# Reshaping an Antibody Against a Flavin Reductase

The target was a flavin reductase family protein from Actinomycetes: MTANVDERPIASSLRRTARRFATGVTVVAVRRGAETYGLTANSFLTLSLEPPLIGVSVTARGRMRRLTEPGGHFGVSILCGHQHEYAQHFAAHARAGLPPHLPPLITDGTPAPLVPGCAAYFVCRIEHIYPVGDHDLIVGEVIECDAPNLEEPPLIFLDGGYRTAGDEVSDD

The starting antibody Fv, with heavy (HC) and light (LC) chains each numbered sequentially, was: VH: EVQLQESGPSLVKPSQTLSLTCSVTGDFRFLSGLSWIRKFPGNKLEYMGYIKIFGSTYYHPSLKSRISITRDTSKNQHYLQLSSVTTEDTATYYCANIRLGYWGEGTLVTVSA VL: DIVLTQSPATLSVTPGDSVSLSCRASQSVGMYLHWYQQKSHESPRLLIKYATQLESGIPSRFSGSGSGTDFTLSINSVETEDFGMYFCQQGTTKNRTFGGGTKLEIK

The predicted pose of the binder on its target:
């Protein structure tokens, strides 16, 4: 919708307009005790190489923010195109378990949960949390990262929907 | 909190395979990847290699023909195997996550006839 | 391999002295240089990460400086618990290496 913005709250126009910016899709996950919590996010960004830092923006009063603190850990799993059901599940804010056909998050051998078979992942120690309006930017030092499934097309978020990457653009 | 403990034979004969186990106790879910490091007599440290969360490995090129790092997540154990040992492999062996600062206590392995 | 040369090999001091330990890399490691302490019969302990960042729980009398090839670990007012070995370690590549160490001992 490119209609008259003056007749709409700027916040909804901002959200609609931002959806034109294609992004990858991540599951941000934390563990507290025996419980895990995951949240679908497209606000992932790389911040620094020296030291190696990444960031994720989360709502300031949301459950993910309440489960995070400096010195804690979080995982970021970049989803493959065939993993859209993980994205749907963790976007729904439901605490229901994953559908039986989806492997559970990996919690053993990692300080933070990860999506099995993801395109790439980051395991981070939280260094800083910066308030930014109604969101907080969680800044993590990368402890380990890898891209174990380079041949899998990533999951894309564009225009409010999930897609896969198309063919490489040629010079034809 | 995470505790790491190395175990295995303290004496190995030349040409044999050195086999060590790293047992992870406590909340090992906070442990990203695992590395093996050894300290020679004279305080020289050598980074031997590591295994990542999804099982991919890296080995120092000088050891690549002789080293294997594996794990069994159901037992919370990681394993080091070093084949064709010589007396120059005598060292204290550590398992560790260097980035998170967790180290085992170390175990001295002597290679002699 | 990137060679890390630590100097001096041994440093004898009296508690209360301030000291500096040097680590020189054979090629640039940027800021991927870390400092460890190892006391007798103990495992190494991370002190400084990324050249200058103090690890949580490490006393503020420890500090790190430098980038590229030349790095320094400083201890302001050495305490008796600080005696032991100090190692630098680089992590710019998968071939991580350690320096030869500096022994900090009581004079």
């Amino acid at each position: 919708m490119t209609a008259n913005v003056d007749e709409r709250p700027i916040a909804s126009s901002l959200r609609r307009t931002a959806r034109r910016f294609a992004t990858g899709v991540t599951v941000v996950a934390v563990r507290r005790g025996a419980e895990t919590y995951g949240l679908t996010a497209n606000s992932f960004l790389t911040l620094s190489l020296e030291p190696p830092l990444i960031g994720v923006s989360v709502t300031a009063r949301g459950r993910m923010r309440r489960l995070t603190e400096p010195g804690g850990h979080f995982g970021v799993s970049i989803l493959c195109g065939h993993q859209h059901e993980y994205a749907q599940h963790f976007a729904a804010h439901a605490r229901a378990g994953l559908p039986p056909h989806l492997p559970p998050l990996i919690t053993d051998g990692t300080p933070a949960p990860l999506v099995p078979g993801c395109a790439a992942y980051f395991v981070c120690r939280i260094e800083h949390i910066y308030p930014v309006g109604d969101h907080d930017l969680i800044v993590g030092e990368v402890i380990e990262c890898d891209a174990p499934n380079l041949e899998e097309p990533p999951l894309i978020f564009l225009d409010g929907g999930y897609r896969t990457a198309g063919d490489e653009v040629s010079d034809d | 909190e995470v505790q790491l403990q190395e175990s295995g034979p303290s004496l190995v004969k030349p040409s044999q395979t050195l086999s060590l186990t790293c047992s992870v106790t406590g909340d090992f879910r906070f442990l990203s990847g695992l590395s093996w490091i050894r300290k020679f007599p004279g305080n020289k440290l050598e980074y031997m290699g590591y295994i990542k969360i999804f099982g991919s490995t890296y080995y120092h090129p000088s050891l690549k023909s002789r080293i294997s790092i594996t794990r069994d997540t159901s037992k919370n154990q990681h394993y080091l195997q070093l084949s064709s040992v010589t007396t120059e492999d005598t060292a204290t062996y550590y398992c560790a996550n260097i980035r998170l600062g967790y180290w085992g206590e170390g175990t001295l392995v002597t290679v002699s006839a | 391999d990137i060679v890390l040369t630590q100097s001096p090999a041994t440093l004898s001091v009296t508690p209360g002295d301030s000291v500096s330990l040097s680590c020189r890399a054979s090629q640039s490691v940027g800021m991927y240089l870390h400092w460890y302490q190892q006391k007798s019969h103990e495992s190494p302990r991370l002190l400084i990460k990324y050249a200058t960042q103090l690890e949580s729980g490490i006393p503020s009398r420890f500090s790190g400086s430098g980038s590229g090839t030349d790095f320094t670990l400083s201890i302001n007012s050495v305490e008796t618990e600080d005696f032991g070995m100090y190692f630098c370690q680089q992590g710019t590549t998968k071939n991580r290496t350690f320096g030869g160490g500096t022994k900090l001992e009581i004079k």

Every structure and binding outcome here was computed, not measured.

## Mutant 1

We begin with HC glycine 33 to glutamate and LC lysine 49 to arginine. The glycine's backbone had hydrogen-bonded to target Glu144, and the lysine had salt-bridged target Glu127 and Glu141.

The modelled interaction got weaker. The arginine kept both bridges, but LC Glu55 lost its bridge to target Arg125. The new glutamate sat beside target Glu144, suggesting repulsion.

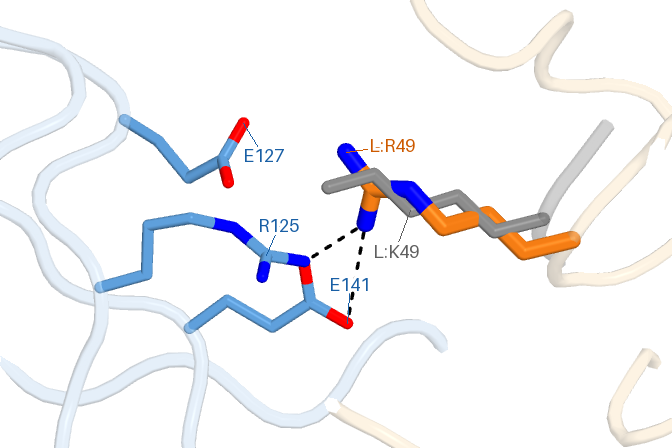
LC lysine 49 to arginine near target Arg125, Glu127 and Glu141, with the old side chain gray, the new orange and the target blue. Each close-up shows one of several predicted models, with close polar atoms joined by dashes; a bond that most other predictions lack is treated as absent in the text.

## Mutant 2

Next came HC arginine 29 to asparagine, serine 56 to threonine and leucine 100 to methionine. On the target, the arginine had salt-bridged Asp108, the serine had hydrogen-bonded Asp146, and the leucine had touched His73 and Ile143.

Predicted binding held steady, so the starting design remained the incumbent. Each replacement kept those partners, the asparagine through a hydrogen bond, which may explain the tie.

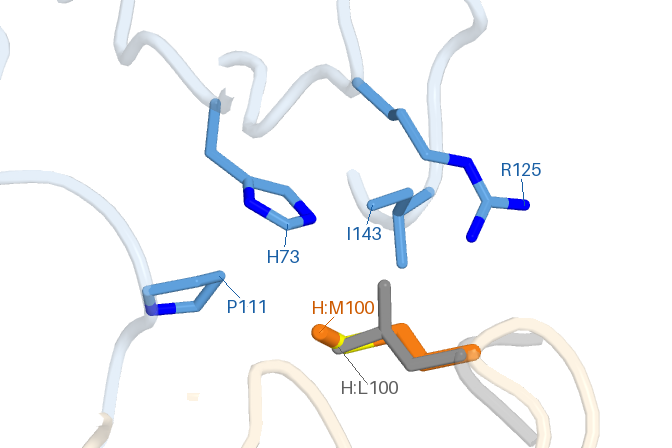
HC leucine 100 to methionine near target His73, Pro111 and Ile143.

## Mutant 3

Now consider HC isoleucine 53 to valine, HC isoleucine 98 to phenylalanine and LC tyrosine 32 to serine. HC Ile53 had nestled among target Thr110, Leu114, Tyr121, Val123 and Glu144, while HC Ile98 had no steady partner. The tyrosine had touched target Leu49, Glu50 and Pro52.

This combination was predicted to improve binding and became the incumbent. The phenylalanine lay against target Glu144, the serine hydrogen-bonded target Glu50, and the valine packed less widely but kept its backbone bond to target Glu144. The new contacts may have outweighed the losses, though no substitution was tested alone.

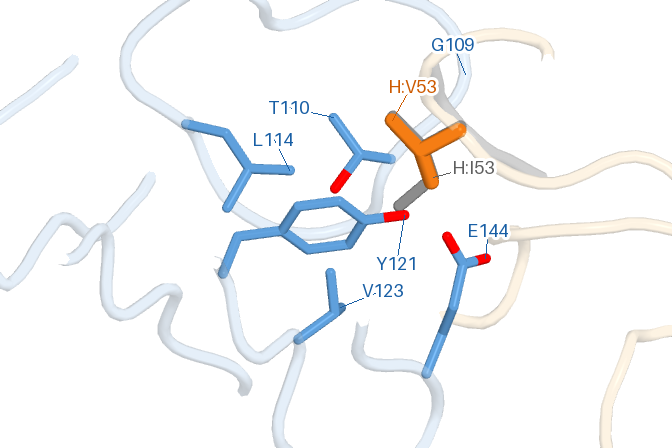
HC isoleucine 53 to valine near target Thr110, Leu114 and Glu144.

## Mutant 4

Here we had HC phenylalanine 28 to tyrosine, HC valine 53 to alanine and LC serine 32 to methionine. The phenylalanine had grazed target Arg31, while the valine and serine held the contacts just described.

The modelled interaction got much weaker, and the antibody could not be placed reliably. Plausibly, alanine offered too little packing and methionine sacrificed the serine's hydrogen bond.

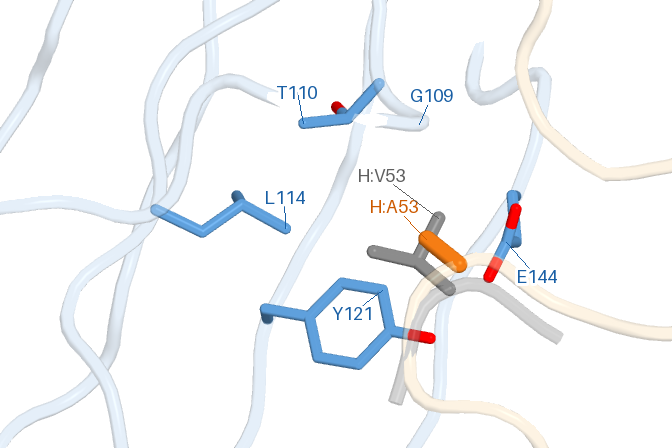
HC valine 53 to alanine near target Thr110, Leu114 and Glu144.

## Mutant 5

What about HC lysine 52 to histidine with HC arginine 99 to tyrosine? Both had gripped one target strand, the lysine at Glu144, Cys145 and Asp146, the arginine at Val142 and Ile143.

The pair was predicted to impair binding severely. No trustworthy structure emerged, but rings may have failed to reproduce the hydrogen bonds those flexible side chains made to the target's backbone.

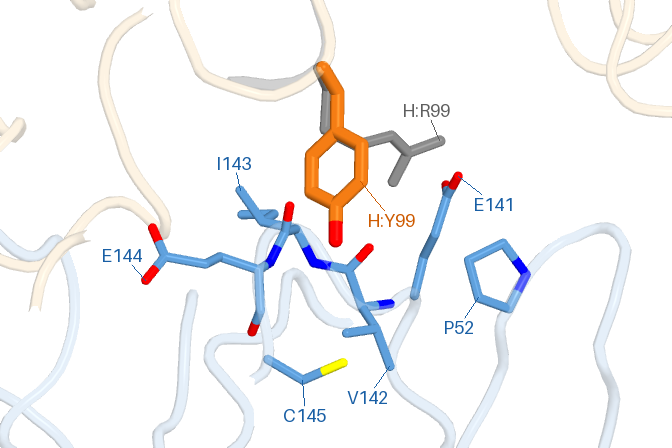
HC arginine 99 to tyrosine, laid onto the earlier pose, near target Val142 and Ile143.

## Mutant 6

This mutant combined HC arginine 29 to tyrosine, HC valine 53 to phenylalanine and LC tyrosine 50 to tryptophan. On the target, the arginine's backbone had bonded His73, the valine had adjoined Leu114, and the tyrosine had covered Glu50, Pro51 and Pro52.

The modelled interaction weakened sharply, leaving the pose uncertain. Crowding by the larger rings was one possible cause.

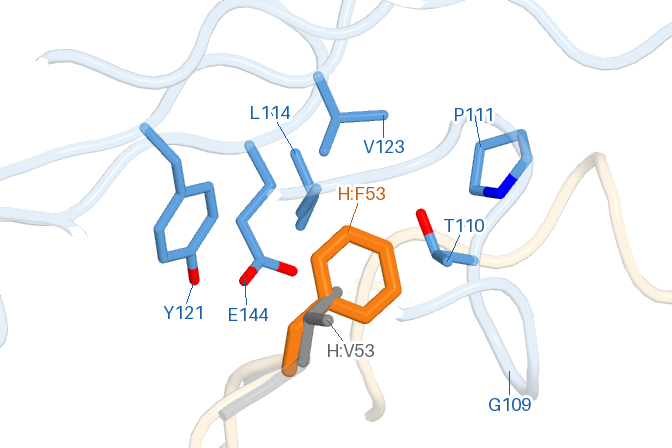
HC valine 53 to phenylalanine near target Leu114, Tyr121 and Val123.

## Mutant 7

Then came HC phenylalanine 54 to leucine and LC tyrosine 50 to leucine. The phenylalanine had occupied a hydrophobic target patch of Ile106, Leu114, Cys118, Tyr121 and Pro148. The tyrosine had rested on the target's Glu50–Pro52 loop.

Together they were predicted to impair binding greatly. HC Leu54 missed target Cys118 and Pro148, LC Leu50 found no lasting partner, and other contacts with target Glu50 and Glu144 vanished. Aromatic rings stack well on proline, so losing the tyrosine probably contributed.

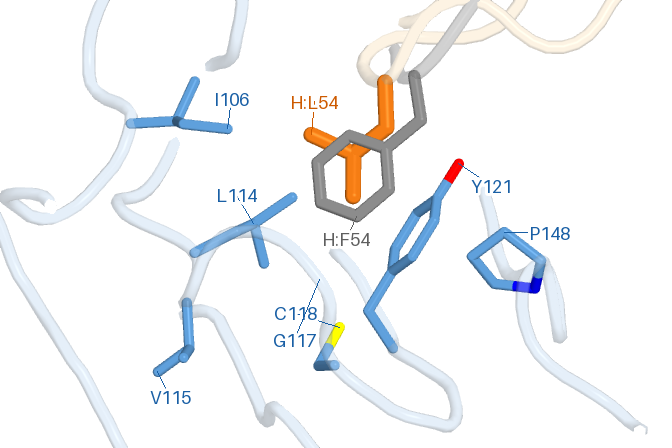
HC phenylalanine 54 to leucine near target Ile106, Cys118 and Pro148.

## Mutant 8

Take HC serine 56 to arginine with HC glycine 101 to glutamate. The serine had hydrogen-bonded target Asp146, while the glycine had made no consistent contact.

The modelled interaction got stronger, giving a new incumbent. The arginine salt-bridged target Asp146, and the glutamate target Arg125. Matching opposite charges likely helped, although we cannot divide the credit.

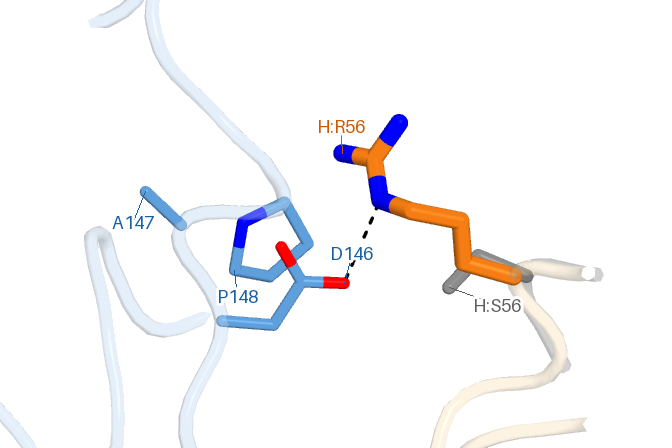
HC serine 56 to arginine near target Asp146, Ala147 and Pro148.

## Mutant 9

The next pair was HC phenylalanine 30 to lysine and HC lysine 52 to asparagine. The old residues had touched target His73 and the target's Glu144–Asp146 stretch, respectively.

Predicted binding was essentially unchanged, and the incumbent stayed. HC Lys30 still touched target His73, while the asparagine hydrogen-bonded target Tyr121 and Asp146, perhaps compensating for the lost grip.

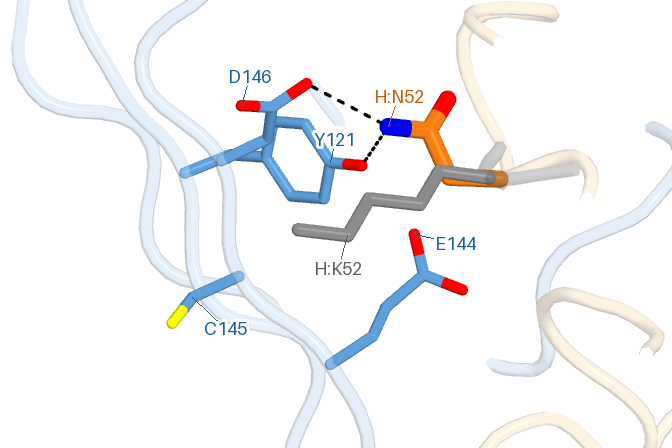
HC lysine 52 to asparagine near target Tyr121 and Asp146.

## Mutant 10

We turn to HC serine 32 to alanine and HC phenylalanine 54 to methionine. The serine had hydrogen-bonded target Glu144, and the phenylalanine had filled the hydrophobic patch.

These substitutions were predicted to improve binding, and both were carried forward. The alanine packed against target Glu144, and HC Arg99 gained contact with target Glu141. The methionine reached target Ile106, Leu114, Tyr121 and, unlike leucine earlier, Cys118. Its flexibility may have suited the patch, but the contacts did not clearly explain the gain.

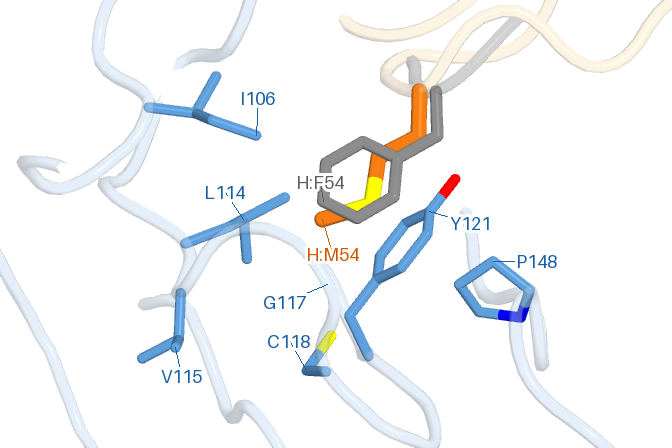
HC phenylalanine 54 to methionine near target Ile106, Leu114, Cys118 and Tyr121.

## Mutant 11

Here HC glycine 33 to glutamate accompanied LC serine 32 to phenylalanine and LC lysine 49 to valine. The originals had made polar contacts with target Glu144, Glu50 and Glu141, respectively.

The modelled interaction became far weaker, with no dependable pose. Adding an acid while removing two partners for target glutamates probably mismatched this acidic surface.

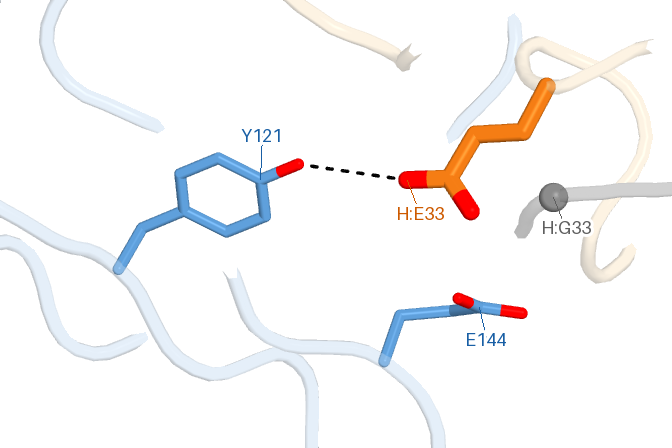
HC glycine 33 to glutamate near target Tyr121 and Glu144.

## Mutant 12

What of HC arginine 29 to leucine and HC phenylalanine 30 to isoleucine? These residues had only brushed target Arg31 and Pro111.

Modelled binding stayed about level, so neither substitution was kept. The leucine leaned on target Arg31 and the isoleucine on target His73, suggesting that packing here mattered little.

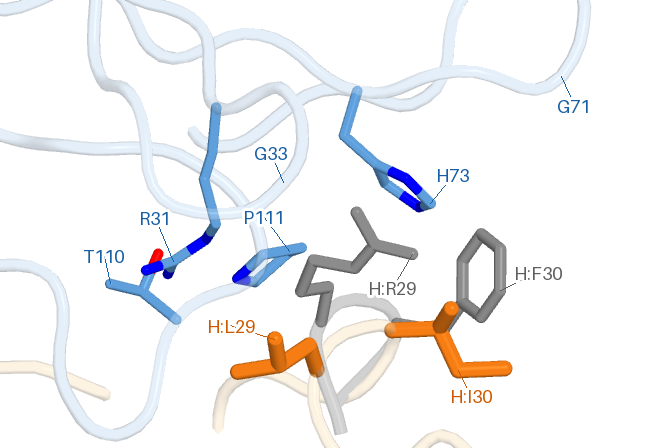
HC arginine 29 to leucine and phenylalanine 30 to isoleucine near target Arg31 and His73.

## Mutant 13

This mutant carried HC arginine 29 to aspartate, HC glycine 33 to serine and LC glycine 30 to glutamate. The arginine had skimmed target Arg31, the HC glycine had bonded target Glu144, and the LC glycine had grazed target Glu50.

The trio was predicted to impair binding substantially. The aspartate and serine hydrogen-bonded target His73 and Glu144, but LC Glu30 approached the like-charged target Glu50, and HC Glu101 lost its salt bridge. Those electrostatic costs may have dominated.

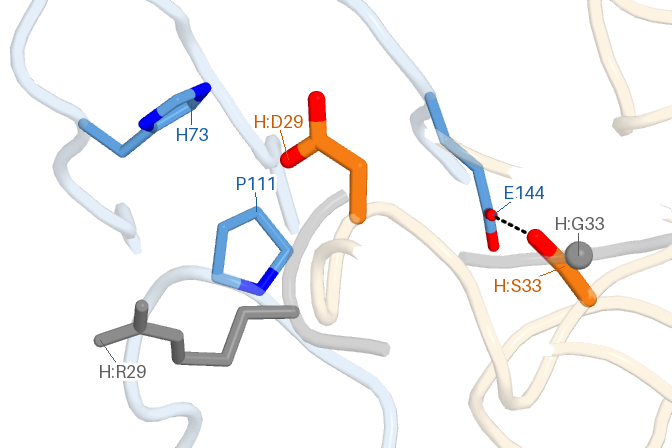
HC arginine 29 to aspartate and glycine 33 to serine near target His73 and Glu144, with the old binder laid onto the new pose.

## Mutant 14

Consider HC phenylalanine 30 to isoleucine, HC leucine 31 to phenylalanine and LC serine 32 to leucine. Both HC residues had lightly touched the target loop around Pro111, while the serine had hydrogen-bonded target Glu50.

The modelled interaction got weaker. HC Ile30 met target His73, HC Phe31 remained marginal, and LC Leu32 merely rested against target Glu50. Since the isoleucine had been tolerated in mutant 12, the lost hydrogen bond was a reasonable suspect.

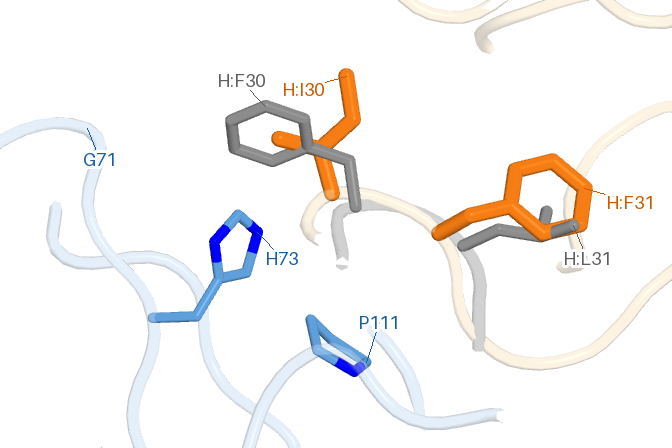
HC phenylalanine 30 to isoleucine and leucine 31 to phenylalanine near target His73 and Pro111.

## What this target wants

The best design was mutant 10, which inherited the substitutions of mutants 3 and 8 and was predicted to bind far better than the start: VH: EVQLQESGPSLVKPSQTLSLTCSVTGDFRFLAGLSWIRKFPGNKLEYMGYIKVMGRTYYHPSLKSRISITRDTSKNQHYLQLSSVTTEDTATYYCANFRLEYWGEGTLVTVSA VL: DIVLTQSPATLSVTPGDSVSLSCRASQSVGMSLHWYQQKSHESPRLLIKYATQLESGIPSRFSGSGSGTDFTLSINSVETEDFGMYFCQQGTTKNRTFGGGTKLEIK

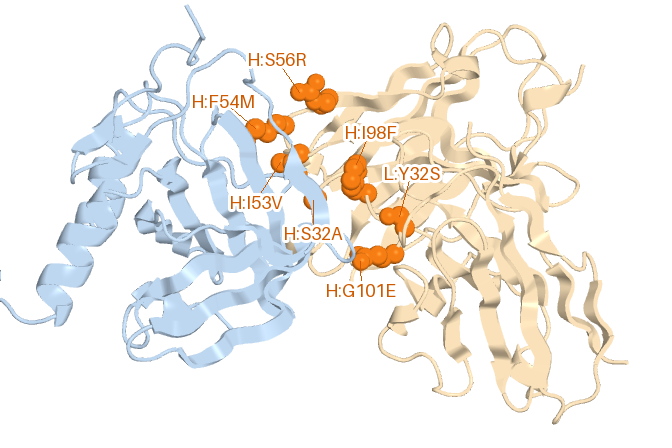
The final complex, with the target pale blue, the binder pale orange and the substituted side chains as orange spheres.

So what should we take away? The predictions favored a grip along the target's Glu141–Asp146 strand. Target Glu144 took backbone hydrogen bonds from HC Gly33 and Val53 and packing from HC Ala32 and Phe98, while HC position 52 accepted lysine or asparagine as a hydrogen-bond donor. Complementary charges flanked this core: HC Arg56 for target Asp146, HC Arg99 and LC Lys49 for target Glu141, and HC Glu101 for target Arg125.

They also favored a mid-sized hydrophobic residue at HC 53, methionine at HC 54, tyrosine at LC 50 against the target's prolines, and a small hydrogen-bond donor at LC 32. HC positions 29 and 30 looked more forgiving.

The models disfavored mutants with acids near target Glu144 or Glu50, hydrophobic residues at LC 32, alanine or phenylalanine at HC 53, or rings at HC 52 and 99. Because substitutions always came in groups, each preference remains an inference.